Nanobody mutations against a putative pterin-4-alpha-carbinolamine dehydratase

Target, from a Pseudonocardiales bacterium: MSARDLATRSCKDCTPGAERLEDAQAAELHLQIDAAWERAADQVIRRVFTFSNFREPFALATQIALLAESQGHHPDLEVSWGKLTVTFTTHHAGGLTESDFVMAAKIDAFAPT

Starting nanobody binder, numbered sequentially along the chain: QVQLVESGGGLVQAGGSLRLSCAASGIIDRIKMMGWYRQAPGKERELVAGISARSGRTYYADSVKGRFTISRDNAKNTVYLQMNSLKPEDTAVYYCAAFLGVSLEDRYWGQGTQVTVSS

Here is the predicted structure of the unmutated complex.
Amino acid sequence: MSARDLATRSCKDCTPGAERLEDAQAAELHLQIDAAWERAADQVIRRVFTFSNFREPFALATQIALLAESQGHHPDLEVSWGKLTVTFTTHHAGGLTESDFVMAAKIDAFAPT
Amino acid sequence: QVQLVESGGGLVQAGGSLRLSCAASGIIDRIKMMGWYRQAPGKERELVAGISARSGRTYYADSVKGRFTISRDNAKNTVYLQMNSLKPEDTAVYYCAAFLGVSLEDRYWGQGTQVTVSS
């Protein structure tokens, strides 16, 4: 019998029909990802990365984009000089799903602290 | 793989306090969060308070905010629930939980401890 964590799960299980999480369920998953992820009342999770150039936020955004493409679940990415904002939600569910938190956990595994 | 041992339940009068403890052992370095759930007769088990293992970020159900405090002693891998200003509505079996991930197979539960608040 094996245990799984958020970072090792495939978002391919994030099929159409995935249900929007209730607040308590989202709170459970939020406790399991990096504290820098914020969960707002607008049914998103969002993390801001700061840098002292344009190259690094662009490079990180590219890495996240390739991950998102491989997993089939995509964030909104905002890249500017010194800043990357990553936002997840599940539009077809009208809010947060398990997939949003799985993606956040995968990003936590390679993102700078 | 993870064992949870709860203590501190009992009978207390309304307005009183109790402190619950939950000691974790086994493969504890993989725990992502710990929490306290409660289940009153005829009701579903509900999350009362949770704490992130890495960051210490906490969550409280609205019904207990301002009265209950969750804390963790990382050195002892023990989680506490300080319950103040107890009400008869807090009467339930309280379960400690440890979660290694989102899967139900990754959730471990204690045996439960009865908390009874008399009027």
């Amino acid at each position: 019998m094996s245990a799984r964590d958020l970072a090792t799960r495939s978002c391919k299980d994030c099929t159409p029909g995935a249900e929007r999480l209730e607040d308590a369920q989202a709170a459970e998953l939020h406790l399991q990802i990096d504290a820098a992820w914020e969960r707002a009342a607008d049914q998103v999770i969002r993390r801001v990365f700061t840098f002292s150039n344009f190259r690094e936020p662009f490079a990180l955004a590219t890495q996240i984009a390739l991950l998102a493409e491989s997993q089939g679940h995509h964030p909104d990415l905002e890249v500017s000089w010194g800043k990357l904002t990553v936002t997840f939600t599940t539009h077809h569910a009208g809010g947060l799903t398990e997939s949003d938190f799985v993606m956040a956990a995968k990003i936590d595994a390679f993102a700078p602290t | 793989q993870v064992q949870l041992v709860e203590s501190g339940g009992g009978l207390v009068q309304a307005g009183g306090s109790l402190r619950l403890s939950c000691a974790a052992s086994g493969i504890i370095d993989r725990i992502k969060m710990m929490g306290w759930y409660r289940q009153a007769p005829g009701k579903e088990r509900e999350l009362v308070a949770g704490i992130s293992a890495r960051s210490g970020r906490t969550y409280y159900a609205d019904s207990v905010k301002g009265r209950f405090t969750i804390s963790r002693d990382n050195a002892k891998n023990t989680v506490y629930l300080q319950m103040n200003s107890l009400k008869p509505e807090d009467t339930a079996v309280y379960y400690c939980a440890a979660f290694l991930g989102v899967s139900l197979e990754d959730r471990y539960w204690g045996q439960g401890t009865q908390v009874t608040v008399s009027s």

Every structure and binding outcome described here is a computational prediction rather than a measurement.

Problem. The starting nanobody is the first baseline, the best design so far. Its CDR3 residue Asp106 rests against target Ala3. Is predicted binding stronger or weaker with p.Asp106Leu?

Solution. Neither; it is about equal, so Asp106 stays. The pose shifts: Leu106 meets target Ala7, binder Arg54 forms a salt bridge with target Asp34, and binder Tyr59 reaches target Leu31. These changes bring no clear net gain.

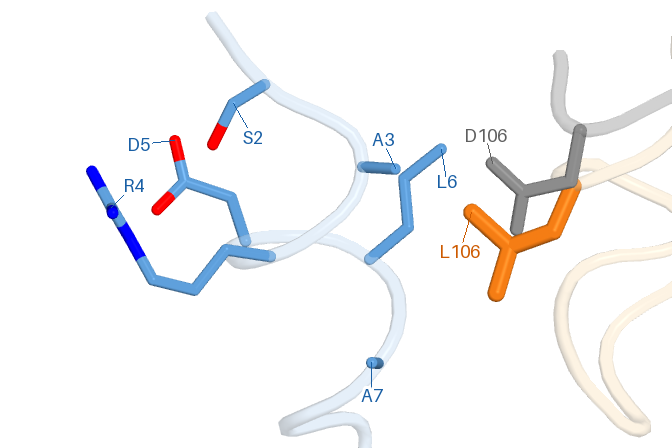
The p.Asp106Leu site near target Ala3 and Ala7, with the old side chain gray, the new one orange and target residues blue. Each close-up shows one of several predicted models, with close polar atoms joined by dashes; a bond that most other predictions lack is treated as absent in the text.

Problem. In CDR3, Phe99 lies against target Glu28, while Leu104 has no steady contact. Does a mutant combining p.Phe99Tyr and p.Leu104Ala show enhanced predicted affinity over the baseline?

Solution. No, it is diminished, and both mutations are dropped. No reliable binding pose emerges. The added hydroxyl may crowd the interface, or the trimmed leucine may unsettle the loop, but the effects cannot be separated.

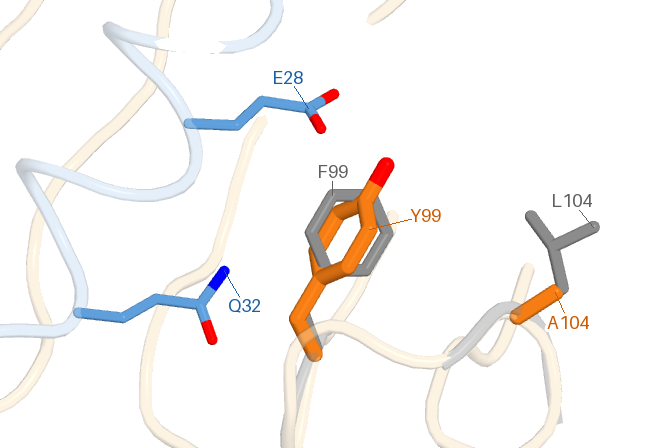
The p.Phe99Tyr and p.Leu104Ala mutant overlaid on the baseline pose, with target Glu28 and Gln32.

Problem. Lys32 in CDR1 leans on target Gln32. True or false: p.Lys32Ile is predicted to boost affinity.

Solution. False; predicted affinity goes down, and Lys32 stays. The mutant's placement is uncertain. A short, branched hydrocarbon probably suits the polar glutamine less well than a long, flexible side chain with a charged tip.

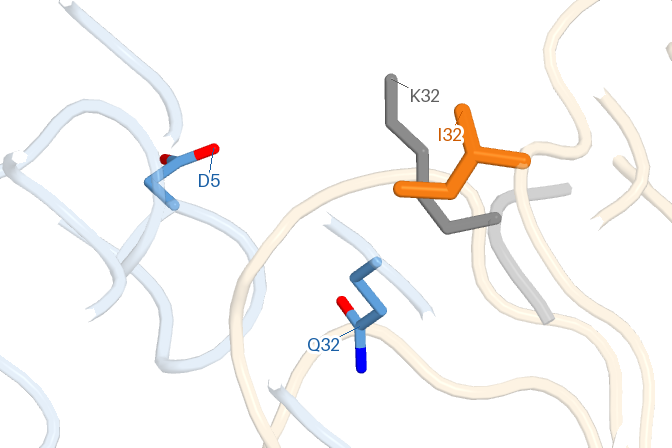
The p.Lys32Ile site with target Asp5 and Gln32.

Problem. Gly50 in CDR2 grazes target Leu31, and Arg107 in CDR3 forms a salt bridge with target Glu28. Do p.Gly50Tyr and p.Arg107Tyr together damage the modelled interface?

Solution. Yes, binding likely suffers, and neither is kept. No dependable pose is found. Tyrosine cannot replace the salt bridge, and a ring may not fit where glycine sits; either could account for the loss.

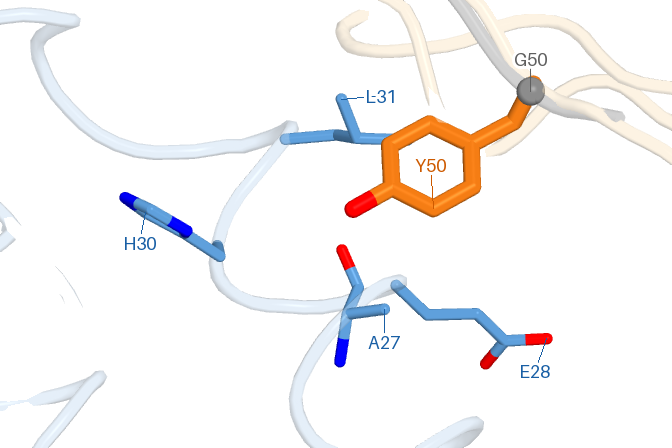
The p.Gly50Tyr site overlaid on the baseline pose, with target Ala27, Glu28, His30 and Leu31.

Problem. Phe99 in CDR3 touches target Glu28 without hydrogen bonding to it. Explain briefly how p.Phe99His changes predicted binding.

Solution. It boosts predicted binding, and this mutant becomes the baseline. His99 hydrogen bonds to target Glu28 and packs against both it and Gln32, while binder Tyr59 gains contact with target Leu31. A smaller, polar side chain plausibly suits these polar neighbours better than a phenyl ring.

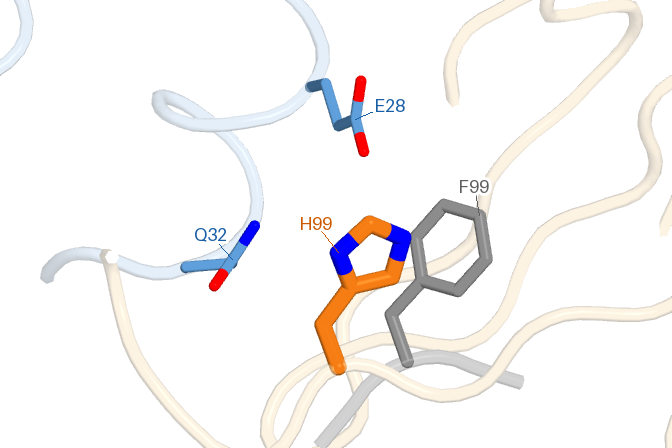
The p.Phe99His site with target Glu28 and Gln32.

Problem. Met33 in CDR1 nestles against target Glu28, Leu31 and Gln32. Is predicted binding stronger or weaker with p.Met33Glu?

Solution. Much weaker, so Met33 stays. The prediction settles on no convincing pose. Glutamate would replace hydrophobic packing against target Leu31 with a negative charge near target Glu28, probably a poor trade on both counts.

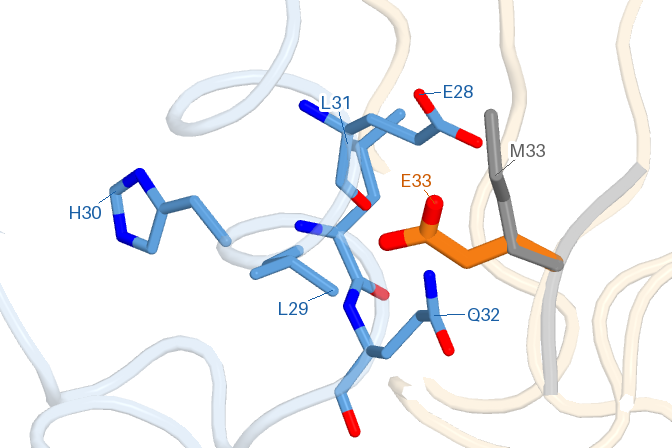
The p.Met33Glu mutant overlaid on the baseline pose, with target Glu28, Leu31 and Gln32.

Problem. In CDR2, Ser52 touches target Leu31 and hydrogen bonds to its backbone, while Tyr59 covers target Ala27 and Leu31. Do p.Ser52Asn and p.Tyr59Ser together enhance predicted affinity?

Solution. No, it is greatly diminished, and both are discarded. The binding mode is left unresolved. Asparagine may be too large for serine's close approach to the backbone, and losing the ring may uncover a hydrophobic patch. Their separate costs are unknown.

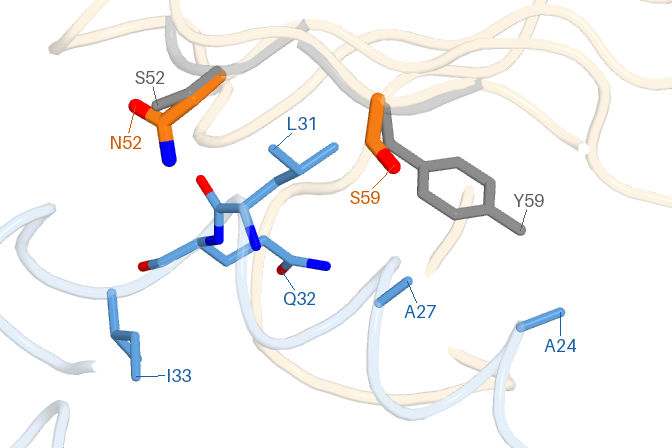
The p.Ser52Asn and p.Tyr59Ser mutant overlaid on the baseline pose, with target Ala24, Ala27 and Leu31.

Problem. In CDR1, Arg30 makes no lasting target contact, and Lys32 rests on target Gln32. True or false: p.Arg30Ser with p.Lys32Arg is predicted to boost affinity.

Solution. True, predicted affinity goes up, and both join the baseline. Ser30 remains out of steady contact, while Arg32 keeps the packing and adds a hydrogen bond to the target Gln32 backbone. The binder's Ser103 backbone also bonds to that glutamine, though His99 loses its packing on target Glu28. Arginine's extra hydrogen-bond donors may help, but the gain belongs to the pair.

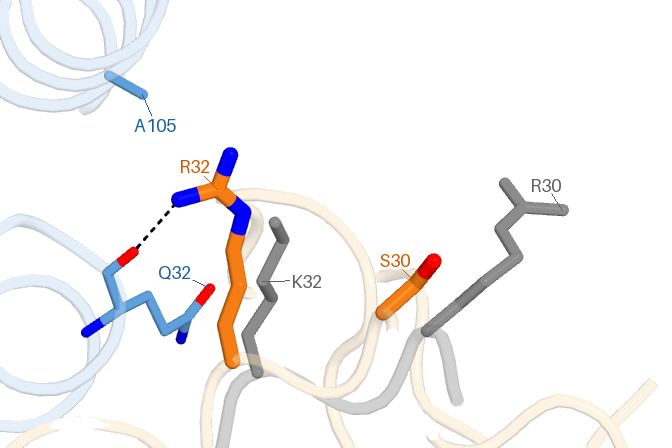
The p.Arg30Ser and p.Lys32Arg mutations with target Gln32 and Ala105.

Problem. Ser55 in CDR2 only brushes target Ala35. Does p.Ser55Asp damage the modelled interface?

Solution. No, it likely benefits binding, and Asp55 is carried forward. It too hardly reaches target Ala35, but binder Arg57 moves a hydrogen bond from the backbone of target Ala35 to that of Ile33. The benefit may be indirect; the contacts do not clearly explain it.

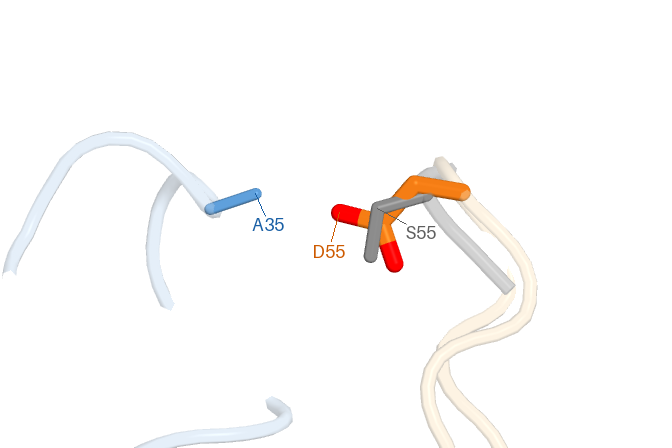
The p.Ser55Asp site with target Ala35.

Problem. Ser103 in CDR3 hydrogen bonds through its backbone to target Gln32. Explain briefly how p.Ser103Leu changes predicted binding.

Solution. It leaves predicted binding about as it is, so Ser103 stays. Leu103 gives up that bond and lies against target Glu98 and Val102. Binder Leu104 gains packing and a backbone hydrogen bond with target Glu98, and binder Ser52 packs against target Leu31, but binder Val102 leaves target Gln32 and Ala105. Gains and losses appear to cancel.

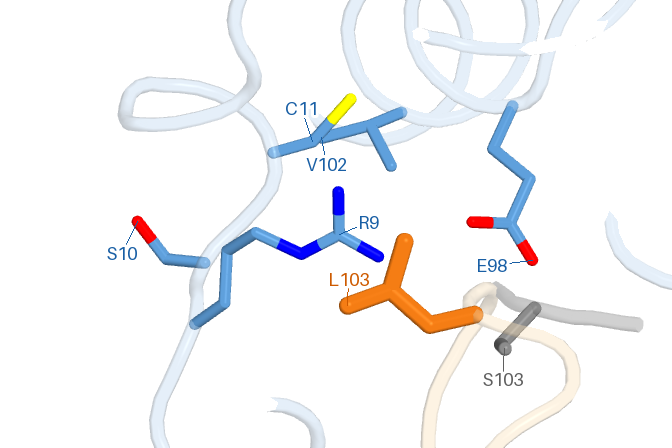
The p.Ser103Leu site with target Glu98 and Val102, the old binder overlaid on the new pose.

Problem. In the current baseline, CDR2 Arg54 forms a salt bridge with target Asp34, and CDR3 Gly101 skims target Gln32. Is predicted binding stronger or weaker with p.Arg54Met and p.Gly101Val together?

Solution. Stronger, and both enter the baseline. Met54 packs against target Gln32 and Ile33, Val101 only lightly meets target Leu6 and Gln32, and binder Ser52 gains packing on target Leu31. Nonpolar contact may outweigh the salt bridge, or valine may stiffen CDR3; neither mutation is tested alone.

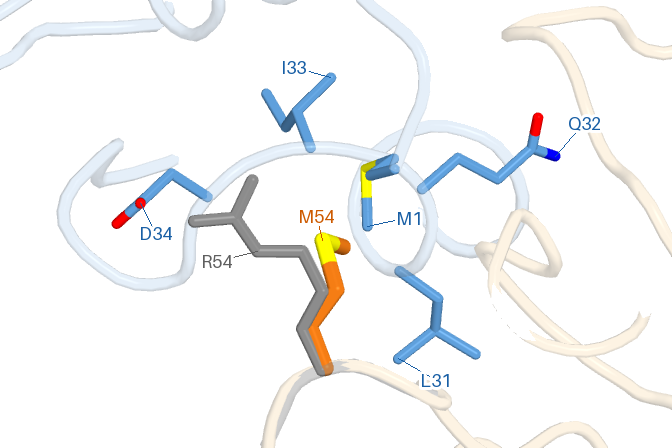
The p.Arg54Met site with target Gln32, Ile33 and Asp34, the old binder overlaid on the new pose.

Problem. Arg57 in CDR2 hydrogen bonds to the backbone of target His30 and Ile33 and lies along target Leu31 and Ala35. Does p.Arg57Gly enhance predicted affinity?

Solution. No, it is diminished, and Arg57 is retained. Gly57 scarcely reaches target Leu31. Binder Asp55 now rests on target Ala35, which apparently cannot make up for arginine's lost hydrogen bonds and packing.

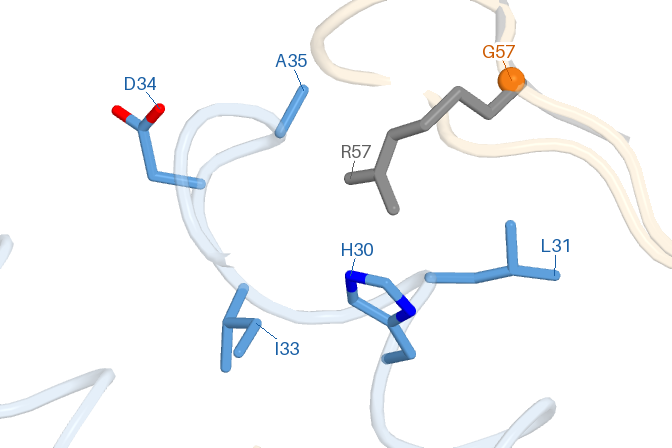
The p.Arg57Gly site with target His30, Leu31, Ile33 and Ala35.

Problem. His99 in CDR3 hydrogen bonds to target Glu28 and sits against target Gln32. True or false: p.His99Asn is predicted to boost affinity.

Solution. True, predicted affinity rises, and Asn99 joins the baseline. It keeps the contact with target Gln32 but loses the hydrogen bond, so the contacts do not explain the gain. The progression from phenylalanine through histidine to asparagine suggests that compact polarity matters more than that particular bond.

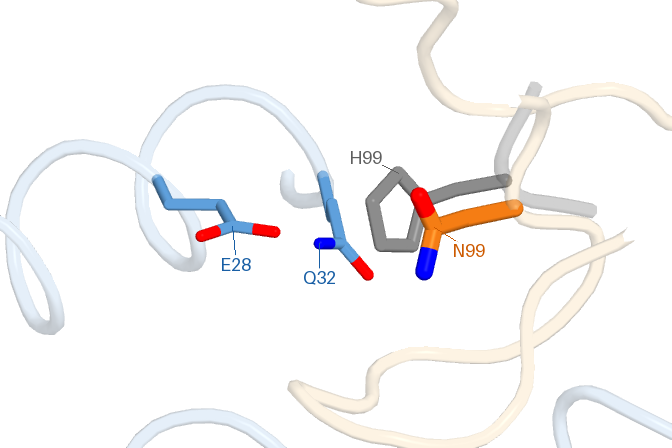
The p.His99Asn site with target Glu28 and Gln32.

Problem. Ser52 in CDR2 sits against target Leu31 and hydrogen bonds to its backbone. Does p.Ser52Glu damage the modelled interface?

Solution. Yes, binding likely suffers severely, and Ser52 stays. The mutant has no trustworthy pose. Glutamate is longer, charged and unable to donate a hydrogen bond as serine can. Together with the earlier asparagine double mutant, this suggests a site with little spare room.

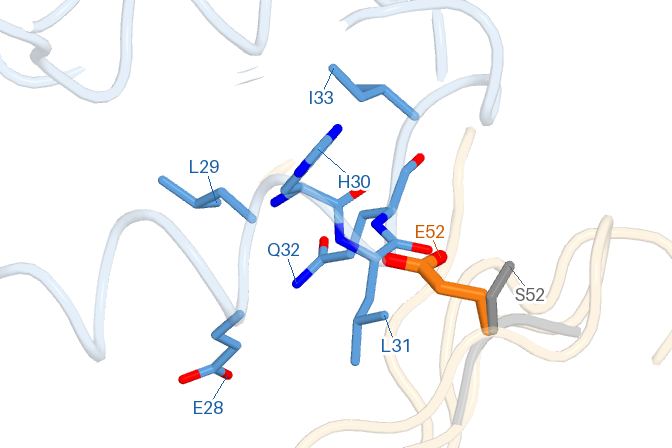
The p.Ser52Glu mutant overlaid on the baseline pose, with target Glu28 through Ile33.

Problem. Arg57 in CDR2 still bonds to the backbone of target His30 and Ile33 and contacts target Leu31 and Ala35. Explain briefly how p.Arg57Leu changes predicted binding.

Solution. It erodes predicted binding and is not kept. Leu57 packs against target His30 and Leu31 but makes neither hydrogen bond. Binder Asp55 touches target Ala35 and bonds to its backbone, yet also sits near the like charge of target Asp34. As glycine loses too, arginine's polar tip probably supplies something that packing cannot.

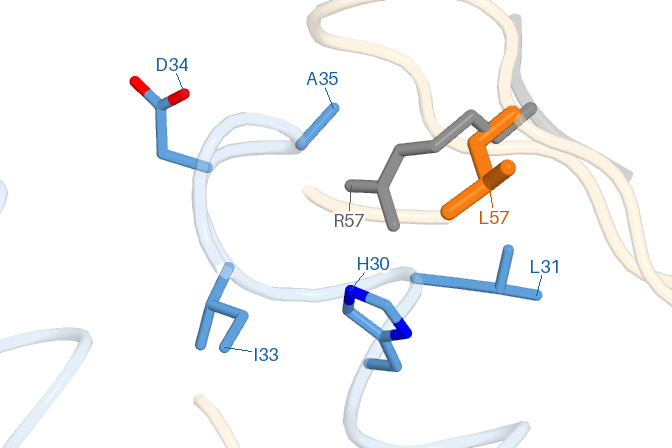
The p.Arg57Leu site with target His30, Leu31, Asp34 and Ala35.

Problem. Leu104 in CDR3 now lies against target Gln25, Glu28 and Leu29. Is predicted binding stronger or weaker with p.Leu104Lys?

Solution. Weaker, so Leu104 stays. Of those three contacts, Lys104 keeps only Leu29. Its backbone and binder Ser103 both hydrogen bond to target Glu98, but no salt bridge forms. Leucine's broader nonpolar contact with the helix seems to be worth more.

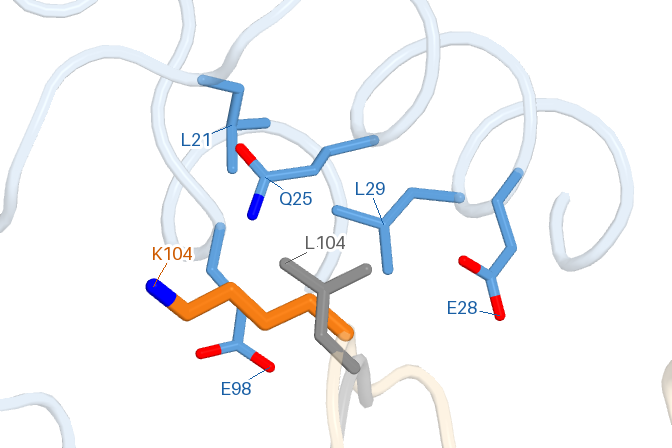
The p.Leu104Lys site with target Gln25, Glu28, Leu29 and Glu98.

The best design overall carries p.Arg30Ser, p.Lys32Arg, p.Arg54Met, p.Ser55Asp, p.Phe99Asn and p.Gly101Val. It has a confidently modelled interface and is predicted to bind far better than the starting nanobody.

Final sequence: QVQLVESGGGLVQAGGSLRLSCAASGIIDSIRMMGWYRQAPGKERELVAGISAMDGRTYYADSVKGRFTISRDNAKNTVYLQMNSLKPEDTAVYYCAANLVVSLEDRYWGQGTQVTVSS

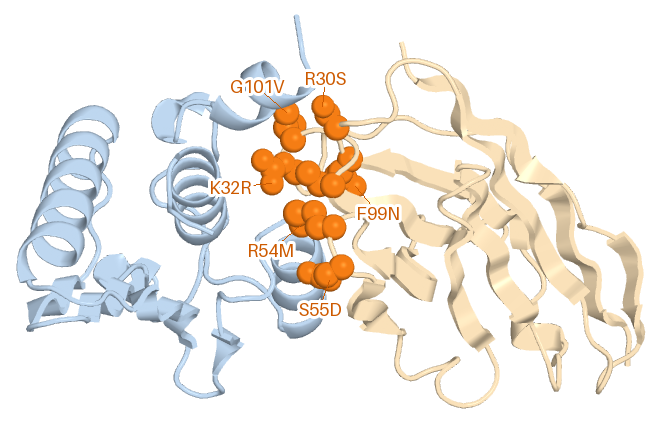
The final complex, with the target pale blue, the binder pale orange and the side chains that differ from the start as orange spheres.

The predictions favor a binder that grips the target helix around Glu28, Leu31 and Gln32, along with the loop that follows. Target Glu28 takes a salt bridge from binder Arg107 and a hydrogen bond from framework Tyr37, with framework Leu47 alongside. Nonpolar surface comes from binder Met33 and Tyr59 at target Leu31, Met54 at target Ile33, Leu104 at target Leu29, and Val102 at target Phe101, Val102 and Ala105.

They also favor hydrogen-bond donors facing the target backbone: a small serine at binder position 52, and long arginines at 57 and 32. Binder position 99, beside target Gln32, does best with a compact polar side chain. Support for Arg32, Met54, Tyr59 and Arg107 is less direct, since the relevant mutants carry two changes.

The predictions argue against glutamate at binder positions 33 and 52, isoleucine at 32, glycine or leucine at 57, and lysine at 104. Leucine at 103 or 106 rearranges contacts with no expected gain.